# Design review: a minibinder against Spizellomyces Cu-Zn superoxide dismutase

The target was superoxide dismutase [Cu-Zn] from Spizellomyces.

Target sequence: MLKALLFSLLLTLASSTPCRRTNTPTPQKATSYLQPDPSASTKINGTVDITQTKTGLHLKLYIQGLSPGEHGFHVHAFGSIFPNCTAAGDHFNPDNTTHGAPTDSVRHAGDLGNIVANEFGVVDTEIVDSVIALDGRYNIIGRSFVVHANRDDLGRGNAPTSKTNGNSGARVACGVIGIAKS

Starting binder: QPDPNLNEYFSSPIIAKLLRQLSRAERQLAASGGRNAEELRARIAELKKQIRAEYAKKRAARIREAQQ

This is the structural model for those sequences.
Amino acid sequence: MLKALLFSLLLTLASSTPCRRTNTPTPQKATSYLQPDPSASTKINGTVDITQTKTGLHLKLYIQGLSPGEHGFHVHAFGSIFPNCTAAGDHFNPDNTTHGAPTDSVRHAGDLGNIVANEFGVVDTEIVDSVIALDGRYNIIGRSFVVHANRDDLGRGNAPTSKTNGNSGARVACGVIGIAKS
Amino acid sequence: QPDPNLNEYFSSPIIAKLLRQLSRAERQLAASGGRNAEELRARIAELKKQIRAEYAKKRAARIREAQQ
């Protein structure tokens, strides 16, 4: 009787071991292939290559087929782009803030501002951002980039959508963000 | 790690040089008052052709890098 009770008590104590989390390395690189929205008037395509650095995420952009000028460029919440870029949802916004510039303290995490297409319709540039990340709360893996038709007013305009998407207009291209080979 | 603001926009020195030459030729055309305009337009057209070819090469190289 007493030995069986002690054995059962020891078994219950042993089963209370804390869960062990796996050590999964933080991705050092990510990539996105941008495809045209079905509504786009031109065959917009491109790549965004992302490298984690000590100063933040470095994004290398090469995009073609854009109208010359400024285009809003953002991370959207979802990595769904079917049937079109609307499926990506709203700007990535884990802190429930309003739309802003990348340099503003009040911004969506996904608010990367404007990219500039030259007269050839090409964006060939690098962005450095200190908010977005490849792990943790601001992890953009599995989300989408979206390129907009119009300039992002950075939340400073008087349009109805200035504080939500910078009055950036239609979504002309998007791509899912995936882990890339290091 | 690489310095991200060093020449990444100009990661092809050839493209940067061609864009500078194009800007100069376009300013010369605007200032010419019609003299040498045909020659300047021909130069501009050739520069644009070369720039488009260099952008195509850069895109192909970035795709190959991403696949490695």

All structures and binding outcomes here were computed, and none was measured experimentally.

## The binder helices at target D49, Q64 and E119

The first mutant made E26S and R62K in the starting binder, the initial baseline. Binder E26, on helix 1, sat near the like-charged target E119, while R62, on helix 2, formed a salt bridge with target D49 and lay against target Y62. The pair was predicted to reduce affinity sharply and was dropped. No reliable pose emerged. Lysine may be a poor substitute for arginine's broad guanidinium group, but the two mutations' effects could not be separated.

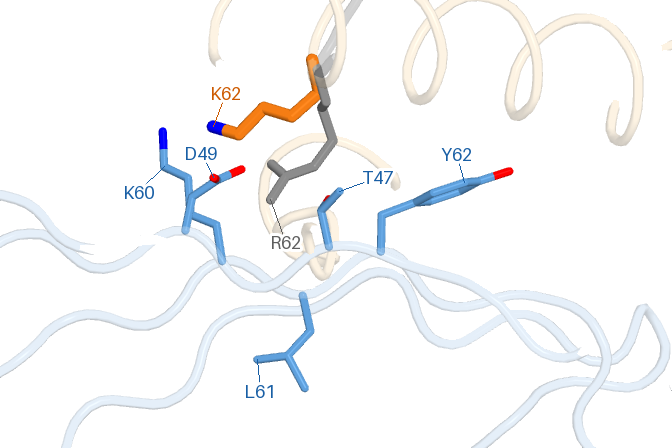
R62K is overlaid on the baseline pose near target T47, D49 and Y62, with the old side chain gray, the new one orange and target residues blue. Here and below, any dashes link polar atoms that lie close in one sampled model; the text goes by what most predictions agree on, which may be fewer bonds.

Next came P4A and R59K. Binder P4 had no steady partner, whereas R59 hydrogen-bonded to target N45 and touched target Y62 and Q64. Calculations indicated that the pair favored complex formation, and it became the baseline. A4 stayed free, K59 kept only the Q64 contact, and binder K58 lost its salt bridge to target D124. These contacts did not explain the gain.

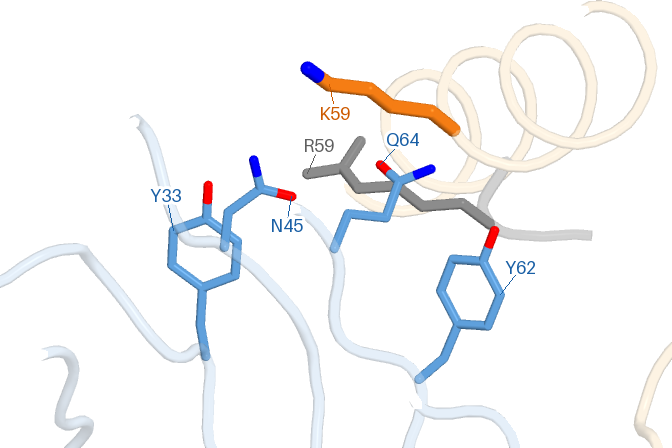
R59K is shown with target Y33, N45, Y62 and Q64.

The binder was then altered by E26R and K59V, replacing the acid near target E119 and the lysine on target Q64. Its modelled grip tightened, and both mutations were carried forward. R26 formed a salt bridge with E119, and V59 rested on target N45 and Q64. In a shifted pose, binder F10, A56 and A66 gained contacts, while binder K48 lost its own bridge to E119. Turning repulsion into attraction probably helped, though the compact valine may also have contributed.

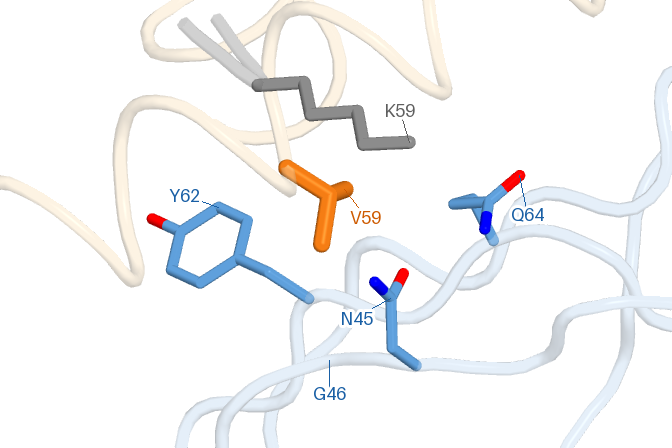
K59V is shown with target N45, Y62 and Q64.

R26E and A56D put acids in place of the binder's arginine at target E119 and its alanine on target Q64. This mutant was predicted to perform far worse than the baseline and was set aside. E26 again faced a like charge, D56 found no steady partner, and the pose moved, costing binder V59 its packing and R62 its salt bridge. Both renewed repulsion and a charge at a snug alanine site were plausible causes.

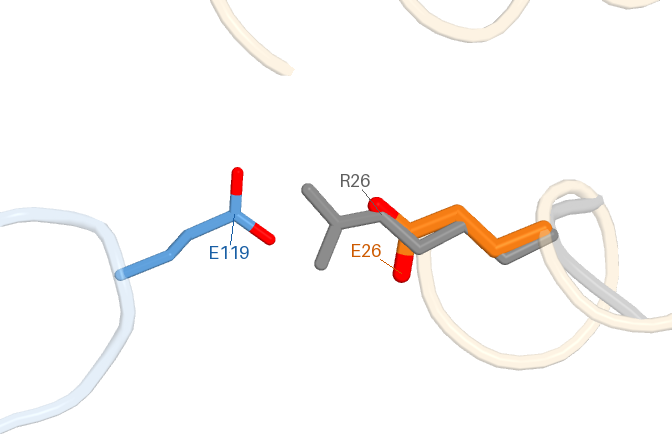
R26E is shown near target E119, with the old binder overlaid on the new pose.

## The binder's N-terminal loop and the end of helix 2

L6K and F10Y changed the binder's loop, where L6 grazed target D124 and F10 lay against target Y62, V122 and D124. The computed verdict was reduced binding, so the baseline stood. K6 only brushed target E126, and Y10 settled on target K60, D124, T125 and E126 as the pose shifted. The added hydroxyl may have drawn the ring away from the less polar Y62 and V122, although the lysine could share the blame.

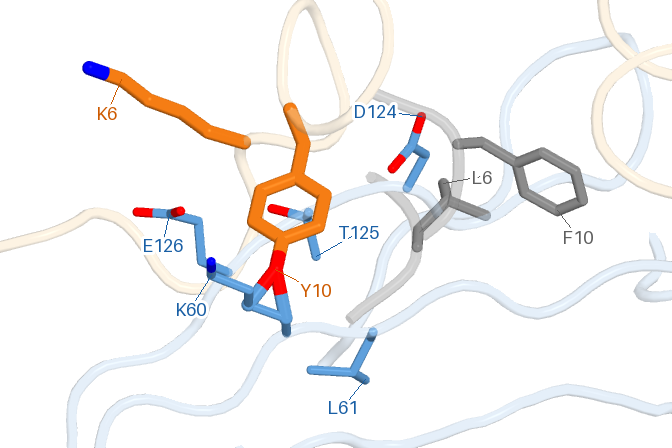
F10Y and L6K are shown near target K60, D124, T125 and E126, with the old binder overlaid on the new pose.

I63V and A66L came next, at binder positions that touched target N45 and Y33, respectively. Predicted binding worsened, and neither was kept. V63 made only glancing contact with target Y33 and T47, as did L66 with target T31, T47 and D49. Binder R62 lost its hydrogen bond to T47 and its packing on target Y62. The reshaped helix end apparently fitted these strands less well.

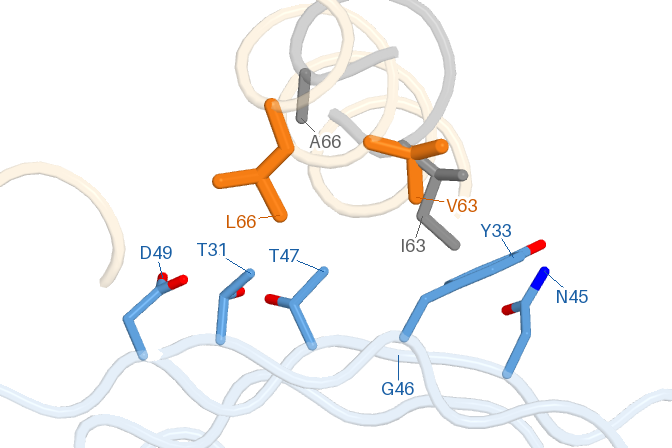
I63V and A66L are shown with target T31, Y33, N45, T47 and D49.

Another mutant combined L6I with R62A. Binder L6 skimmed target D124, while R62 engaged target T47, D49 and Y62 through a hydrogen bond, a salt bridge and packing. The change was modelled as strongly affinity-reducing and was discarded. The binder could not be placed with confidence. Alanine cannot reproduce arginine's reach or polar bonds, making R62A the likelier cause.

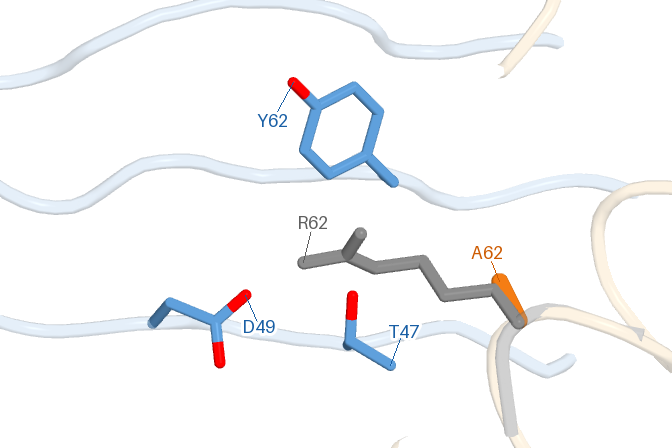
R62A is overlaid on the baseline pose near target T47, D49 and Y62.

## The target loop at E119 and F120

L22M and R52L replaced two binder residues that leaned on target F120. Calculations indicated that they strongly disfavored complex formation, and the baseline was retained. Both new side chains still touched F120, but the pose shifted, separating binder L19 from that ring, A56 from target Q64 and V59 from target N45. Side-chain shape around F120 may therefore matter more than hydrophobicity alone.

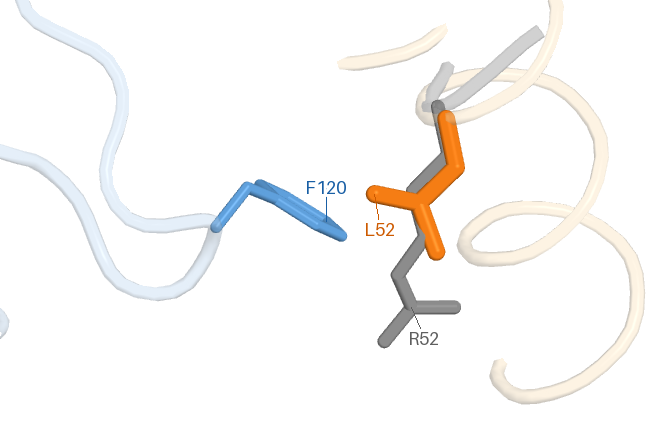
R52L is shown at target F120, with the old binder overlaid on the new pose.

The binder was next altered by R26M and K48E. Its R26 had paired with target E119, and its K48 had lightly touched target E119 and F120. The predicted grip loosened greatly, and the mutant was dropped. No dependable pose was found. Removing two positive charges and adding an acid probably made this surface a poor match for E119.

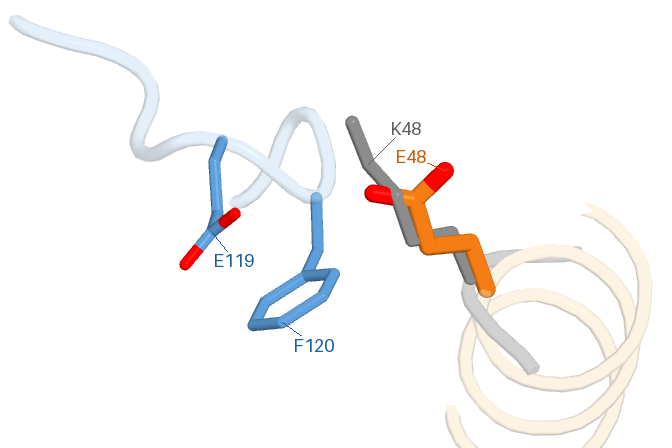
K48E is overlaid on the baseline pose near target E119 and F120.

## The target strands from D124 across to T31

Y9E and F10E replaced two aromatic residues in the binder's loop. Both had touched target Y62, and F10 also reached target V122 and D124. In the predictions, this mutant performed worse than the baseline and was not kept. E9 had no lasting contact, and E10 sat near the like-charged D124 in a shifted pose. Lost ring packing and added repulsion likely outweighed a restored bridge from binder K58 to D124.

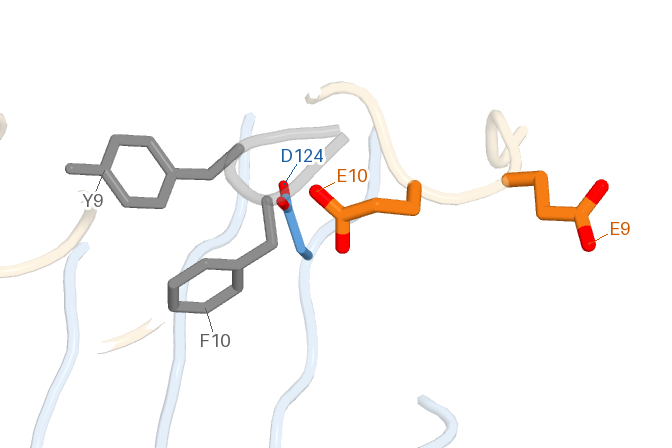
F10E and Y9E are shown near target D124, with the old binder overlaid on the new pose.

Y55H and A66R changed helix 2, where binder Y55 rested on target F120 and V122, and A66 on target Y33. The computed verdict was improved binding, and this mutant became the baseline. H55 hydrogen-bonded to target Y62 and packed against it and V122. R66 kept the Y33 contact while adding a hydrogen bond to target T31 and a salt bridge to target D49. Binder K48 also regained its bridge to target E119. The smaller polar ring and the long cationic side chain both seemed suited to these exposed strands, but neither was tested alone.

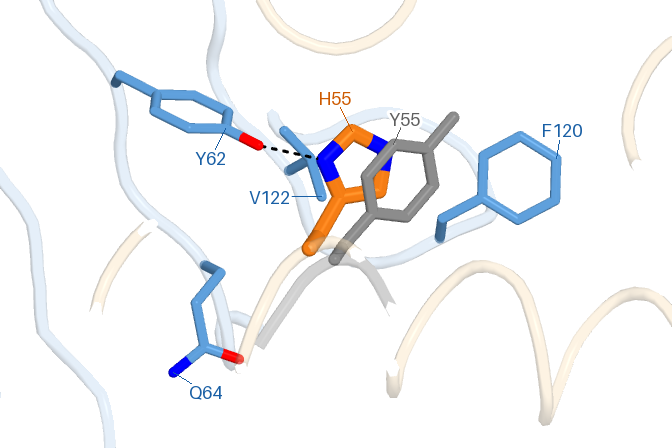
Y55H is shown with target Y62, Q64, F120 and V122.

## Binder positions around target F120

E39A and K48M followed. Binder E39 had no steady target contact, while K48 now bridged to target E119 and lay against target F120. Predicted binding worsened greatly, leaving the baseline in place. There was no trustworthy pose to inspect, but losing the lysine's charge was the more direct explanation.

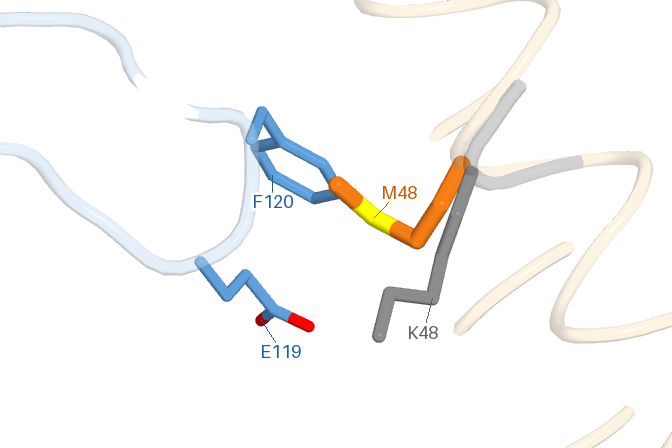
K48M is overlaid on the baseline pose near target E119 and F120.

K48M was also paired with I63M, changing the same lysine and the binder isoleucine on target N45. This combination was predicted to reduce affinity severely and was rejected. Again no reliable pose emerged. The shared mutation pointed toward K48M, since methionine approximates lysine's length but cannot form a salt bridge.

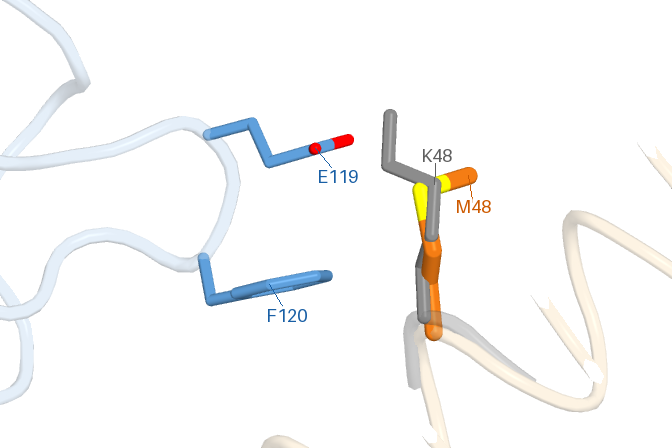
K48M, from the mutant with I63M, is overlaid on the baseline pose beside target E119 and F120.

L19I was then combined with K48M, both at binder positions touching target F120. Calculations indicated that the pair strongly disfavored complex formation, and it was not adopted. The binder took a different pose, with I19 on target P68 and M48 lacking a steady partner. This suggested that the binder had lost its anchorage around F120.

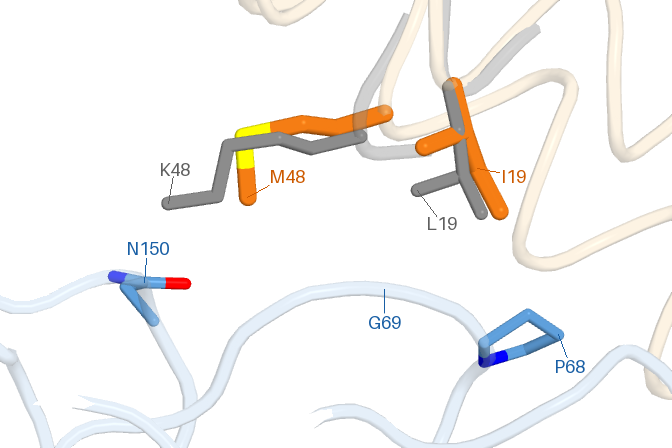
L19I and K48M are shown with target P68, G69 and N150, with the old binder overlaid on the new pose.

The binder was also altered by L19I and S32A. Its L19 lay on target F120, and its S32 had no steady contact. The modelled grip stayed about the same, so the baseline was kept. Neither new residue held a target contact, though binder L6 gained one with target K60. The L19 contact thus seemed dispensable, further implicating K48M in the preceding loss.

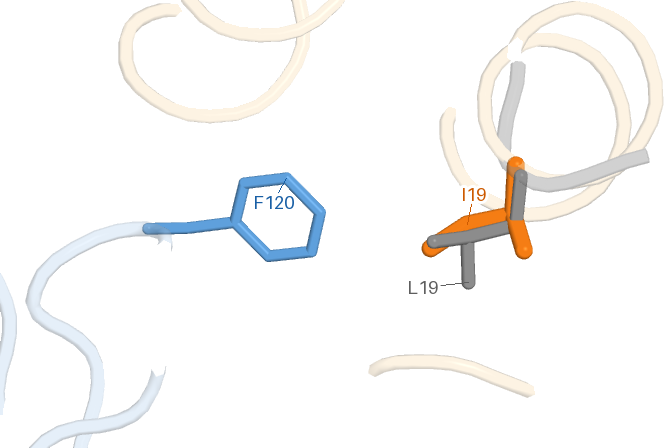
L19I is shown with target F120.

## The whole interface

The best design carried P4A, E26R, Y55H, R59V (by way of lysine) and A66R. It was predicted to bind far better than the starting binder, with a confidently modelled interface.

Final binder: QPDANLNEYFSSPIIAKLLRQLSRARRQLAASGGRNAEELRARIAELKKQIRAEHAKKVAARIRERQQ

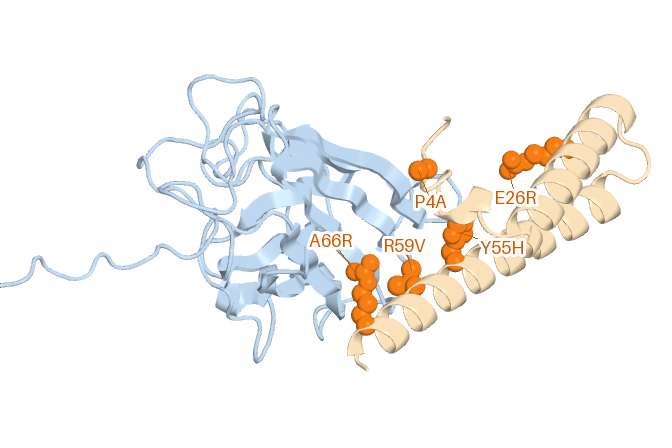
The final complex is shown with the target pale blue, the binder pale orange and side chains that differ from the start as orange spheres.

Because mutations came in pairs, preferences at single positions remain inferences. At the target loop, the predictions favored positive binder residues, R26 and K48, facing E119, with binder L22, I51 and R52 fitted around F120. Across the strands, they favored a hydrogen-bonding ring at binder position 55 against target Y62, and the nonpolar binder residues A56, V59 and I63 over target Q64 and N45. Long, cationic arginines suited binder positions 62 and 66, with R62 bonding to target T47 and R66 to target T31 and D49. The binder's loop fared best with aromatic Y9 and F10 retained.

The predictions argued against placing acids near target E119 or D124, removing the charge of binder K48, or replacing binder R62. Even conservative hydrophobic swaps deserved caution, since mutants carrying them often shifted the pose and lost contacts elsewhere.